The target is the terminase small subunit from Nocardia.

Target sequence: MARKGKAAGKVTPETMAKQQRCLDLAVRGITYAEIAEHEGYSGESGARAAVHAALKRAASEAAETVRPLMIARAEKLWEHGFGVMLEGRDQQDIDMFVKGAGVADKALARLMRLHGLDEPPAVQVSVGTDLESLKRDFAKLLDAGEPIEAEVVEGGDPE

Starting binder: SEERKRRIRERLRSSGRPLSELLELLTEAELAEAEGFYAQLKRKGLPPETIERLVYGMIKAFAA

The two are predicted to dock like this:
């Protein structure tokens, strides 16, 4: 209960502190043999294992620290990309539309990965970030559906 | 419609700004798109707070 964040495995707070001391010494250039002597390991293999455990823990903690930042960035990129896409649609500017759609799609895909969600390939994935394919899709939409929305406000269409 | 606005307000709670003011600026088509996007993100399994932020960003972009 009060042990939240404590590993359920075999590592105690005392062991973690010892491992951290080993890492601190190694960073300052102390050899594994010297660390073993200082920390009471029978041989340098124990000290090496301690340093490696601390390094692995630090790398994991660094990744978890960055993840919320990466999520926040992706959410902002989503909003920006969607806005640029809307502006491109409103102005019938294919380059702006494609750029915005690409940014929004990449931001959403990154958010799925950052949250550990497997996402099946989207239509865009089959062509990668192929700008020419997106331009063709946009042109097809304009040809097939003539921009009635440009002359009639879709949600507020007068009835 | 007022029903769509009510459904969107029910699903979104995270704004520090009154959501109701932004929703008055959207067309019916934009409201429907925001509602559908919410449902799509929920089916994909994104966390509720992430869904709320993404949909709120969409609503802000529509209202801009």

Every structure and binding outcome here comes from computation, with no experimental measurement behind it.

## Design 1

Q: Does E28L+F62I reduce the binder's predicted affinity for the target?

A: Yes, it seems to fall sharply, and the model cannot place the binder reliably. In the starting design, our first baseline, binder Phe62 in helix 4 rests against target Phe82 and Leu86, while Glu28 in helix 3 has no stable contact. Isoleucine may cover that hydrophobic patch less well than a ring, though either swap could be responsible. Neither is kept.

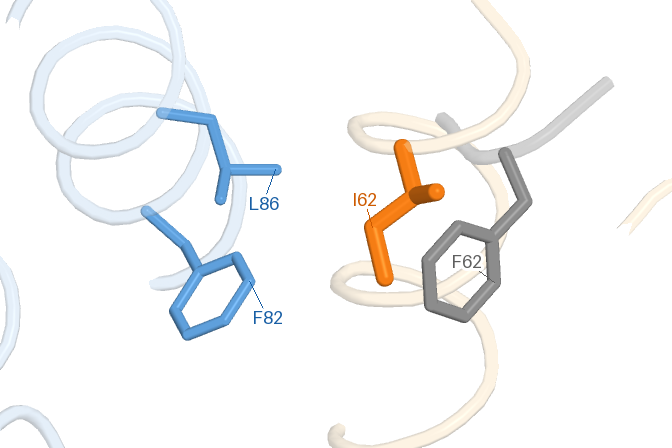
F62I beside target Phe82 and Leu86, with the old side chain gray, the new one orange and target residues blue. Each close-up shows one of several predicted models, with close polar atoms joined by dashes; the text follows the consensus of the predictions, so the two can differ.

## Design 2

Q: Is E28L+A29L something I'd regret ordering, binding-wise?

A: Probably; predicted binding gets much worse, with no dependable pose. Neither of these helix 3 positions has a lasting contact in the baseline, so lost contacts do not explain the result. Two exposed leucines might disturb how the helix sits. The baseline stays.

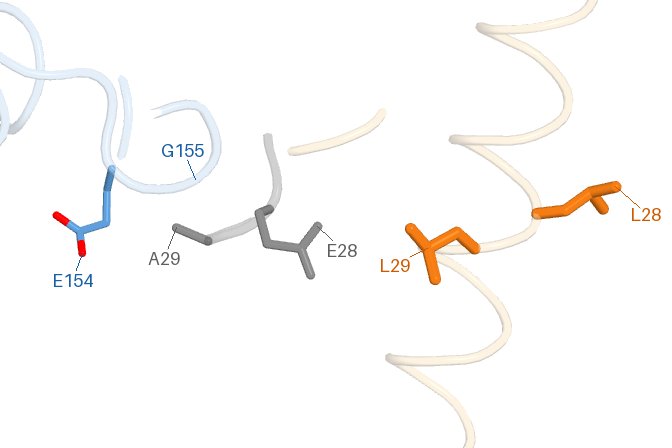
E28L+A29L laid onto the earlier pose, with target Glu154 and Gly155.

## Design 3

Q: Describe the change in predicted affinity resulting from L19V+P48D.

A: Predicted affinity rises. Binder positions 19, in helix 2, and 48, in helix 4, make no consistent target contact before or after, so the cause is unclear. The pose shifts, which suggests an indirect effect through the binder's shape. Both swaps enter the baseline.

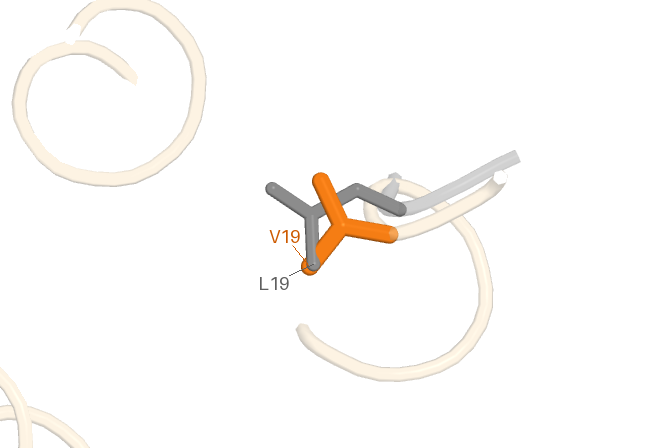
L19V, with the old binder laid onto the new pose and no target residue near enough to draw.

## Design 4

Q: Would E30K+P47F hurt how this binder sticks to the target?

A: Yes, it's predicted to hurt badly, and no convincing complex emerges. In the baseline, binder Glu30 in helix 3 grazes target Arg89, and the loop residue Pro47 lies against target His115. Lysine could repel Arg89, while phenylalanine gives up proline's rigidity and may crowd His115. Both swaps are dropped.

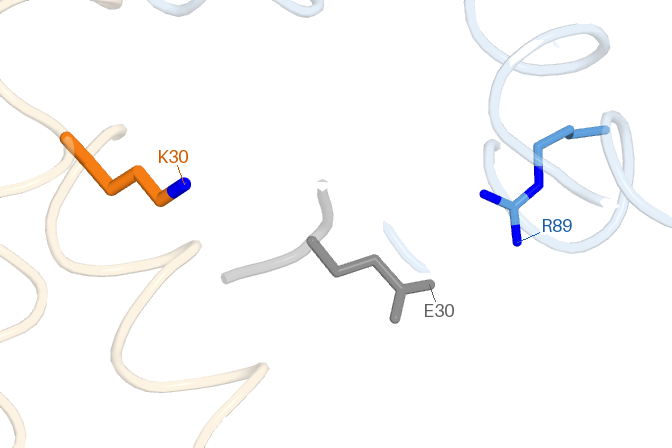
E30K laid onto the earlier pose, beside target Arg89.

## Design 5

Q: Does Q40Y+K44I reduce the binder's modelled affinity?

A: Yes, it seems to decrease. In helix 3, binder Gln40 has no regular contact, and its tyrosine replacement only brushes target Leu108 and Val127. Ile44 leans on target Met112 just as Lys44 does. The added hydrophobic surface thus finds little new to hold, and the accompanying shift in pose may be the cost. The baseline stands.

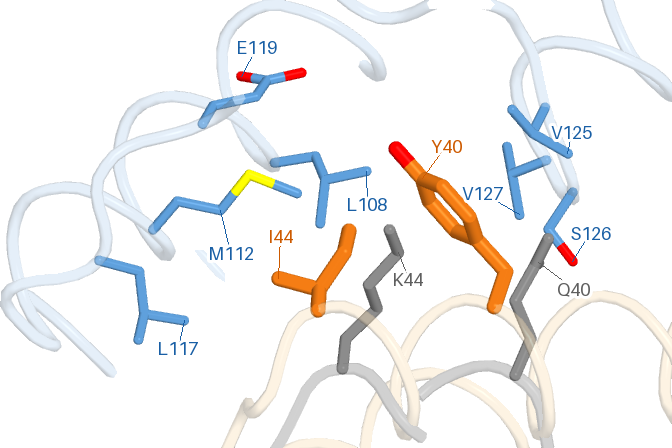
Q40Y+K44I among target residues including Leu108, Met112 and Val127.

## Design 6

Q: Going by the predictions, would I regret ordering L25G+E33Y?

A: No, it improves predicted binding. Binder Glu33 in helix 3 only skims target Phe82, whereas Tyr33 lies against target Asp137 and Leu141 and hydrogen-bonds to Asp137. A ring with a hydroxyl plausibly suits this mixed acidic and hydrophobic surface. Position 25 in helix 2 has no stable contact either way, though glycine could contribute indirectly.

The pose shifts: binder Thr27 meets target Ala144, Ala29 meets target Lys140, and Glu30 forms a salt bridge with target Arg89. Binder Thr50 loses a hydrogen bond to target Glu75, and Lys60 a salt bridge to target Glu79. This design becomes the baseline.

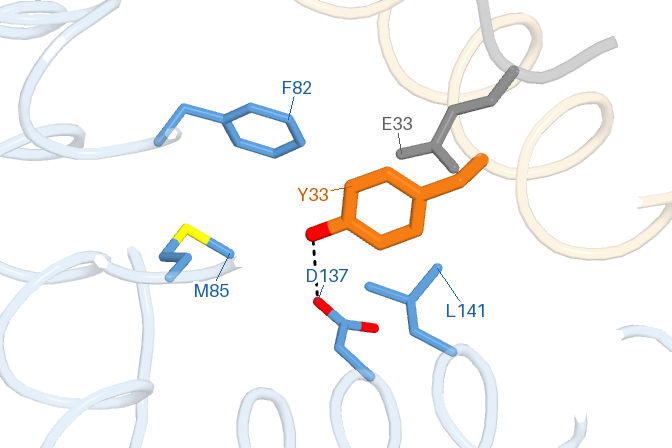
E33Y with target Phe82, Met85, Asp137 and Leu141.

## Design 7

Q: Describe the change in predicted affinity from E30S+L54F.

A: Predicted affinity falls steeply, and the binder's placement becomes uncertain. Serine lacks the charge for binder Glu30's salt bridge to target Arg89. In helix 4, binder Leu54 nestles among target Glu75, Trp78 and Leu111, where phenylalanine may be too bulky. Either could account for the drop, and neither is kept.

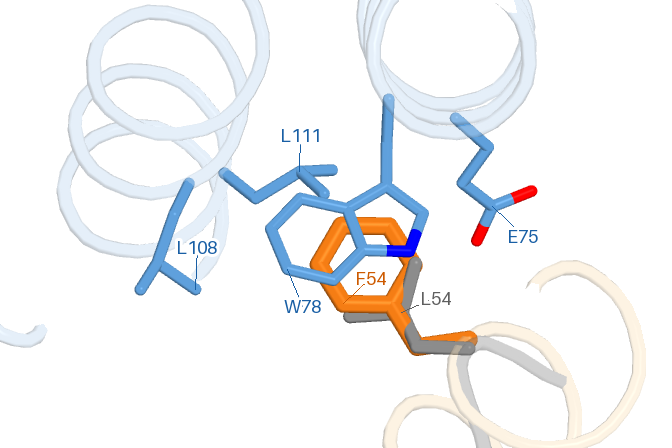
L54F with target Glu75, Trp78, Leu108 and Leu111.

## Design 8

Q: Would L54H+A61Y weaken the binder's hold on the target?

A: Yes, it's predicted to weaken it greatly, leaving no trustworthy pose. Histidine brings a polar ring to binder Leu54's largely hydrophobic site by target Trp78 and Leu111. Farther along helix 4, tyrosine needs far more room than Ala61, which sits against target Phe82. Either may fit poorly. The baseline is unchanged.

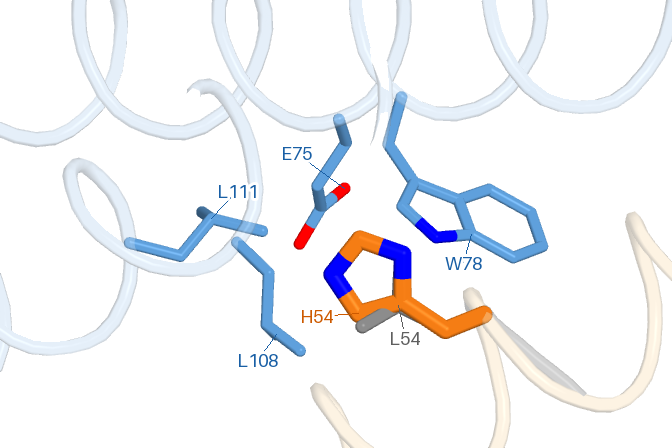
L54H laid onto the earlier pose, with target Glu75, Trp78, Leu108 and Leu111.

## Design 9

Q: Does E30K+A61V lower the computed affinity?

A: Yes, it seems to drop a long way. Binder Val61 keeps alanine's contact with target Phe82 and adds Gly83 and Leu86, but Lys30 loses the bridge to target Arg89. The contacts of binder Thr27 and Ala29 and the Tyr33 hydrogen bond also go, while Thr50 and Lys60 regain their links to target Glu75 and Glu79. The charge reversal may loosen helix 3 by more than helix 4 can offset. Both swaps are discarded.

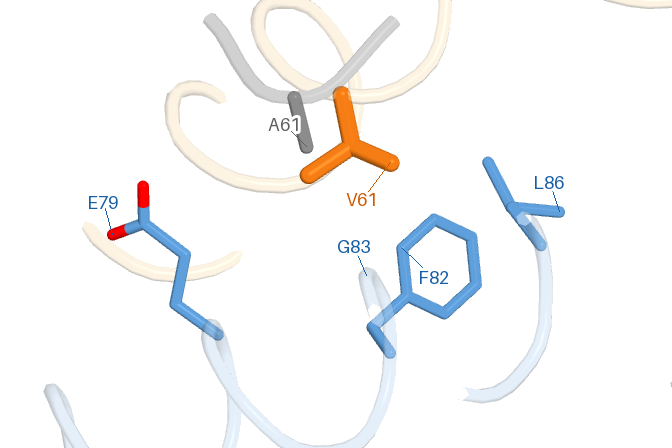
A61V with target Glu79, Phe82, Gly83 and Leu86.

## Design 10

Q: Is K44F+L54F an order I'd regret, as far as predicted binding goes?

A: Probably; binding is modelled as far worse, without a credible pose. Rings replace the flexible binder Lys44, against target Met112, and Leu54, against target Trp78 and its neighbours. L54F now appears in two large losses, suggesting limited room there, though it is never tested alone. The baseline holds.

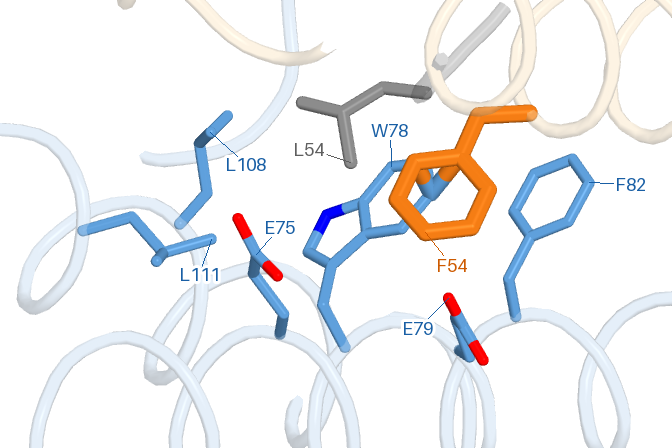
L54F among target residues including Glu75, Trp78 and Leu111.

## Design 11

Q: What happens to predicted affinity with Y33E+K60E?

A: It falls heavily. Back as glutamate, binder residue 33 gives up target Asp137 and Leu141 and merely grazes Phe82. The pose moves, separating binder Thr27, Ala29 and Phe62 from target Ala144, Lys140 and Leu141, respectively. This supports a role for Tyr33 in design 6. However, Glu60 in helix 4, though as free of steady contacts as the baseline's Lys60, might also be repelled by target Glu79. Neither swap stays.

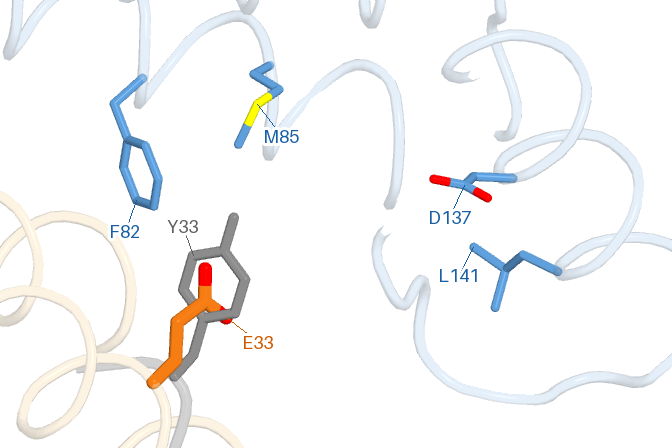
Y33E with target Phe82, Met85, Asp137 and Leu141.

## Design 12

Q: Would K44F+L46S hurt how this binder sticks?

A: Yes, it's predicted to hurt severely, and the model finds no reliable arrangement. Binder Leu46, in the loop between helices 3 and 4, touches target Met112, His115 and Leu117. Small, polar serine would probably leave that patch uncovered, and Phe44 may fit against Met112 less well than lysine. The baseline remains.

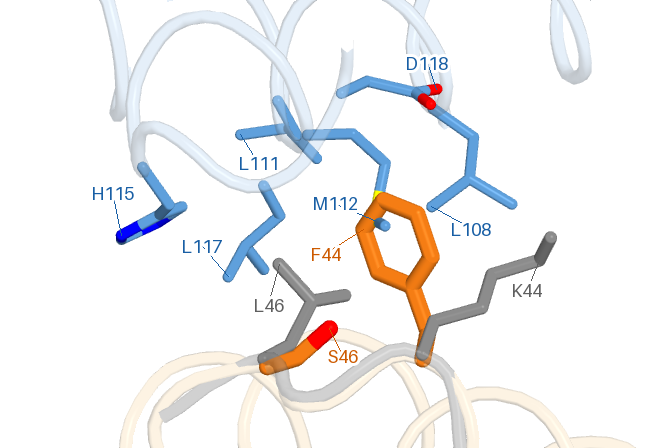
K44F+L46S laid onto the earlier pose, near target Met112, His115 and Leu117.

## Design 13

Q: Does Q40D+A61R reduce the binder's predicted affinity?

A: No, it seems to increase. Binder Arg61 keeps alanine's contact with target Phe82 and also lies along target Glu79, forming a salt bridge. A long, flexible chain with a positive tip suits an aromatic residue next to an acid. Arg61 is the likelier contributor, since neither Gln40 nor Asp40 has a lasting contact, but the swaps are not separated. The gain comes despite losing the binder's Ala29 contact with target Lys140 and Tyr33 hydrogen bond to target Asp137. Both swaps join the baseline.

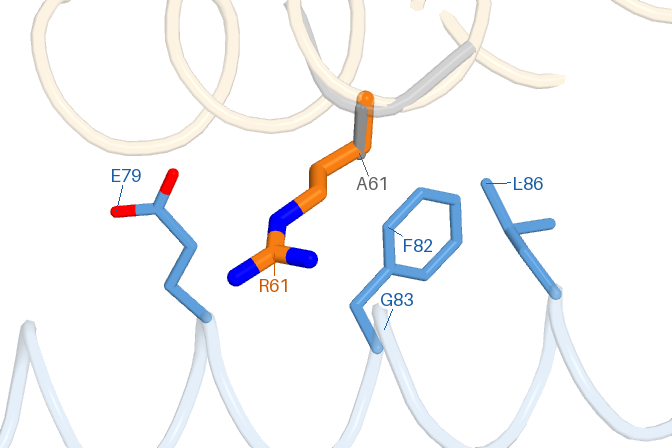
A61R with target Glu79, Phe82, Gly83 and Leu86.

## Design 14

Q: Would the predictions make me regret ordering F37I+F62Y?

A: Probably; predicted binding gets worse. In helix 3, binder Ile37 still touches target Trp78, but without phenylalanine's flat face. Tyr62 keeps target Phe82 and Leu86 yet loses Leu141, perhaps because its hydroxyl suits that spot poorly. Binder Thr27 also leaves target Ala144. New contacts, from binder Tyr33 to target Phe82 and from Leu41 and Lys44 to target Leu108, apparently fail to compensate. The baseline stays.

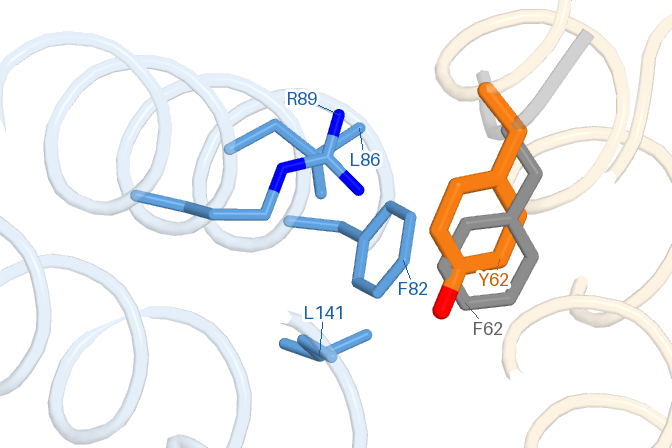
F62Y with target Phe82, Leu86, Arg89 and Leu141.

## Design 15

Q: Describe the change in predicted affinity resulting from E30I+K60R.

A: Predicted affinity plunges, and no pose is well supported. K60R preserves the charge at a binder position without a stable contact, while E30I removes the partner of target Arg89. That makes Ile30 the stronger suspect, in line with the other swaps at position 30. Neither is carried forward.

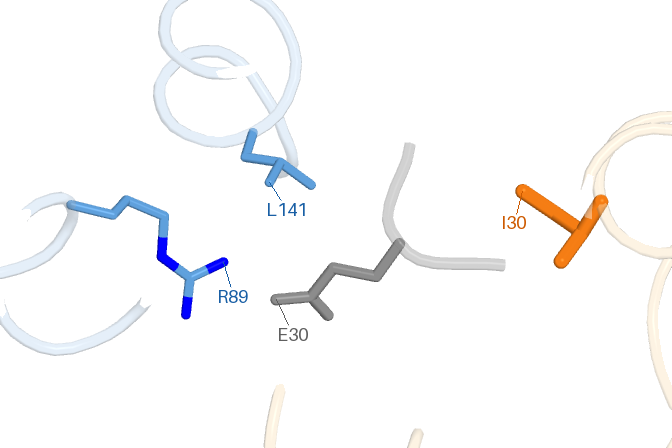
E30I laid onto the earlier pose, with target Arg89 and Leu141.

## Design 16

Q: Would K44I+G57S hurt the binder's grip on the target?

A: No, the prediction shows no real effect. Binder Ile44 preserves lysine's contact with target Met112, so a nonpolar chain seems sufficient there. In helix 4, Gly57 lightly touches target Trp78 and Glu79, while Ser57 sits more firmly against Glu79. Binder Arg61 loses its bridge to that same glutamate, so the changes may cancel. The baseline is retained.

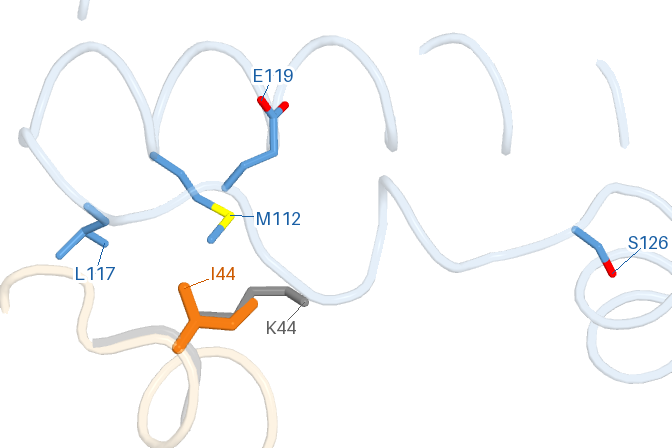
K44I with target Met112, Leu117, Glu119 and Ser126.

## Design 17

Q: Does P47A+R53K reduce the modelled affinity?

A: Yes, it seems to decrease markedly. Binder Ala47 keeps only a faint version of proline's contact with target His115. In helix 4, Lys53 retains arginine's salt bridge to target Glu75 but loses the close packing against it. Binder Leu41, Thr50 and Lys60 gain contacts with target Leu108, His115 and Glu79, respectively, yet loop rigidity or arginine's broad tip may matter more. Both swaps are dropped.

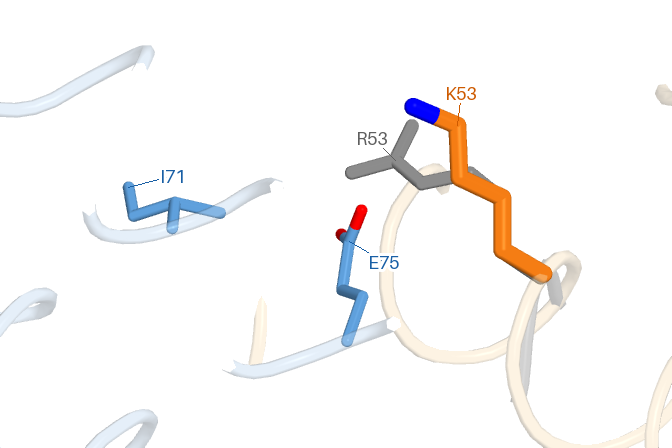
R53K with target Ile71 and Glu75.

## Design 18

Q: Is F37M+R53E something I'd regret ordering, on predicted binding?

A: Probably; it is predicted to bind far worse, with no secure placement. Methionine removes the binder ring that rests on target Trp78, and Glu53 turns a salt bridge with target Glu75 into likely repulsion. Their shares of the loss are unknown. The baseline is unchanged.

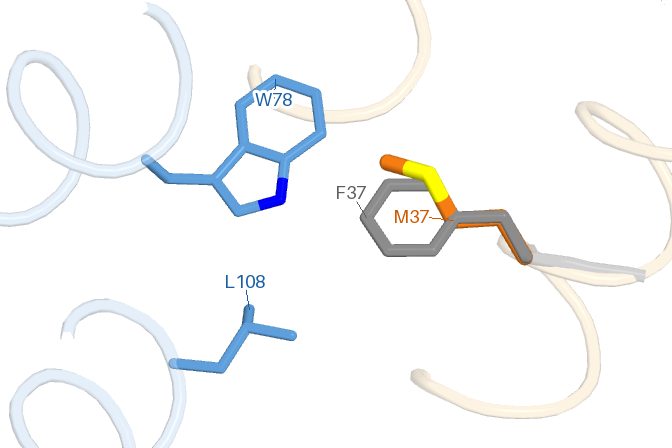
F37M laid onto the earlier pose, with target Trp78 and Leu108.

## What the predictions favor

The best binder is design 13, carrying L19V+L25G+E33Y+Q40D+P48D+A61R. It is predicted to bind far better than the start, with a confidently modelled interface.

Final sequence: SEERKRRIRERLRSSGRPVSELLEGLTEAELAYAEGFYADLKRKGLPDETIERLVYGMIKRFAA

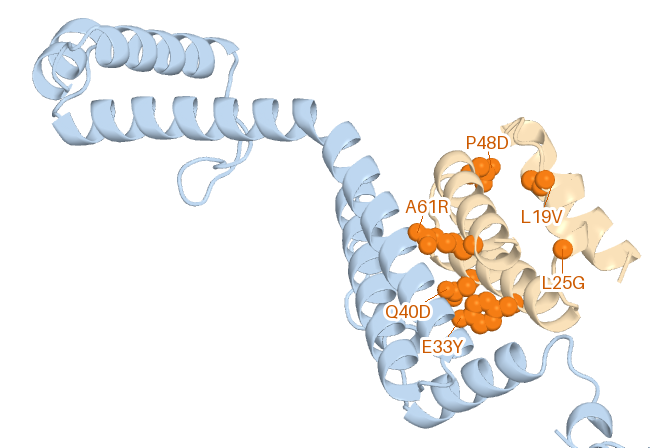
The final complex, with the target pale blue, the binder pale orange and side chains changed from the start as orange spheres.

Because the swaps come in pairs, each position's preference is an inference. The predictions favor a hydrophobic centre: binder Phe37, Leu54 and Met58 on target Trp78, with Met58 also on Phe82 and Phe62 spanning target Phe82, Leu86 and Leu141. Binder Tyr33 extends this surface to target Asp137 and Leu141, and its packing appears to matter more than its hydrogen bond. In the loop, hydrophobic Leu46 and rigid Pro47 cover the area around target His115, which also hydrogen-bonds to binder Thr50. Position 44 seems to accept lysine or isoleucine against target Met112.

Around that centre, the predictions favor complementary charges: an acid at binder position 30 for target Arg89, and arginines at 53 and 61 for target Glu75 and Glu79. They argue against removing or reversing the charges at 30 and 53, putting rings at 44 or 54, shrinking the loop residues, or replacing the aromatic residues at 33, 37 and 62.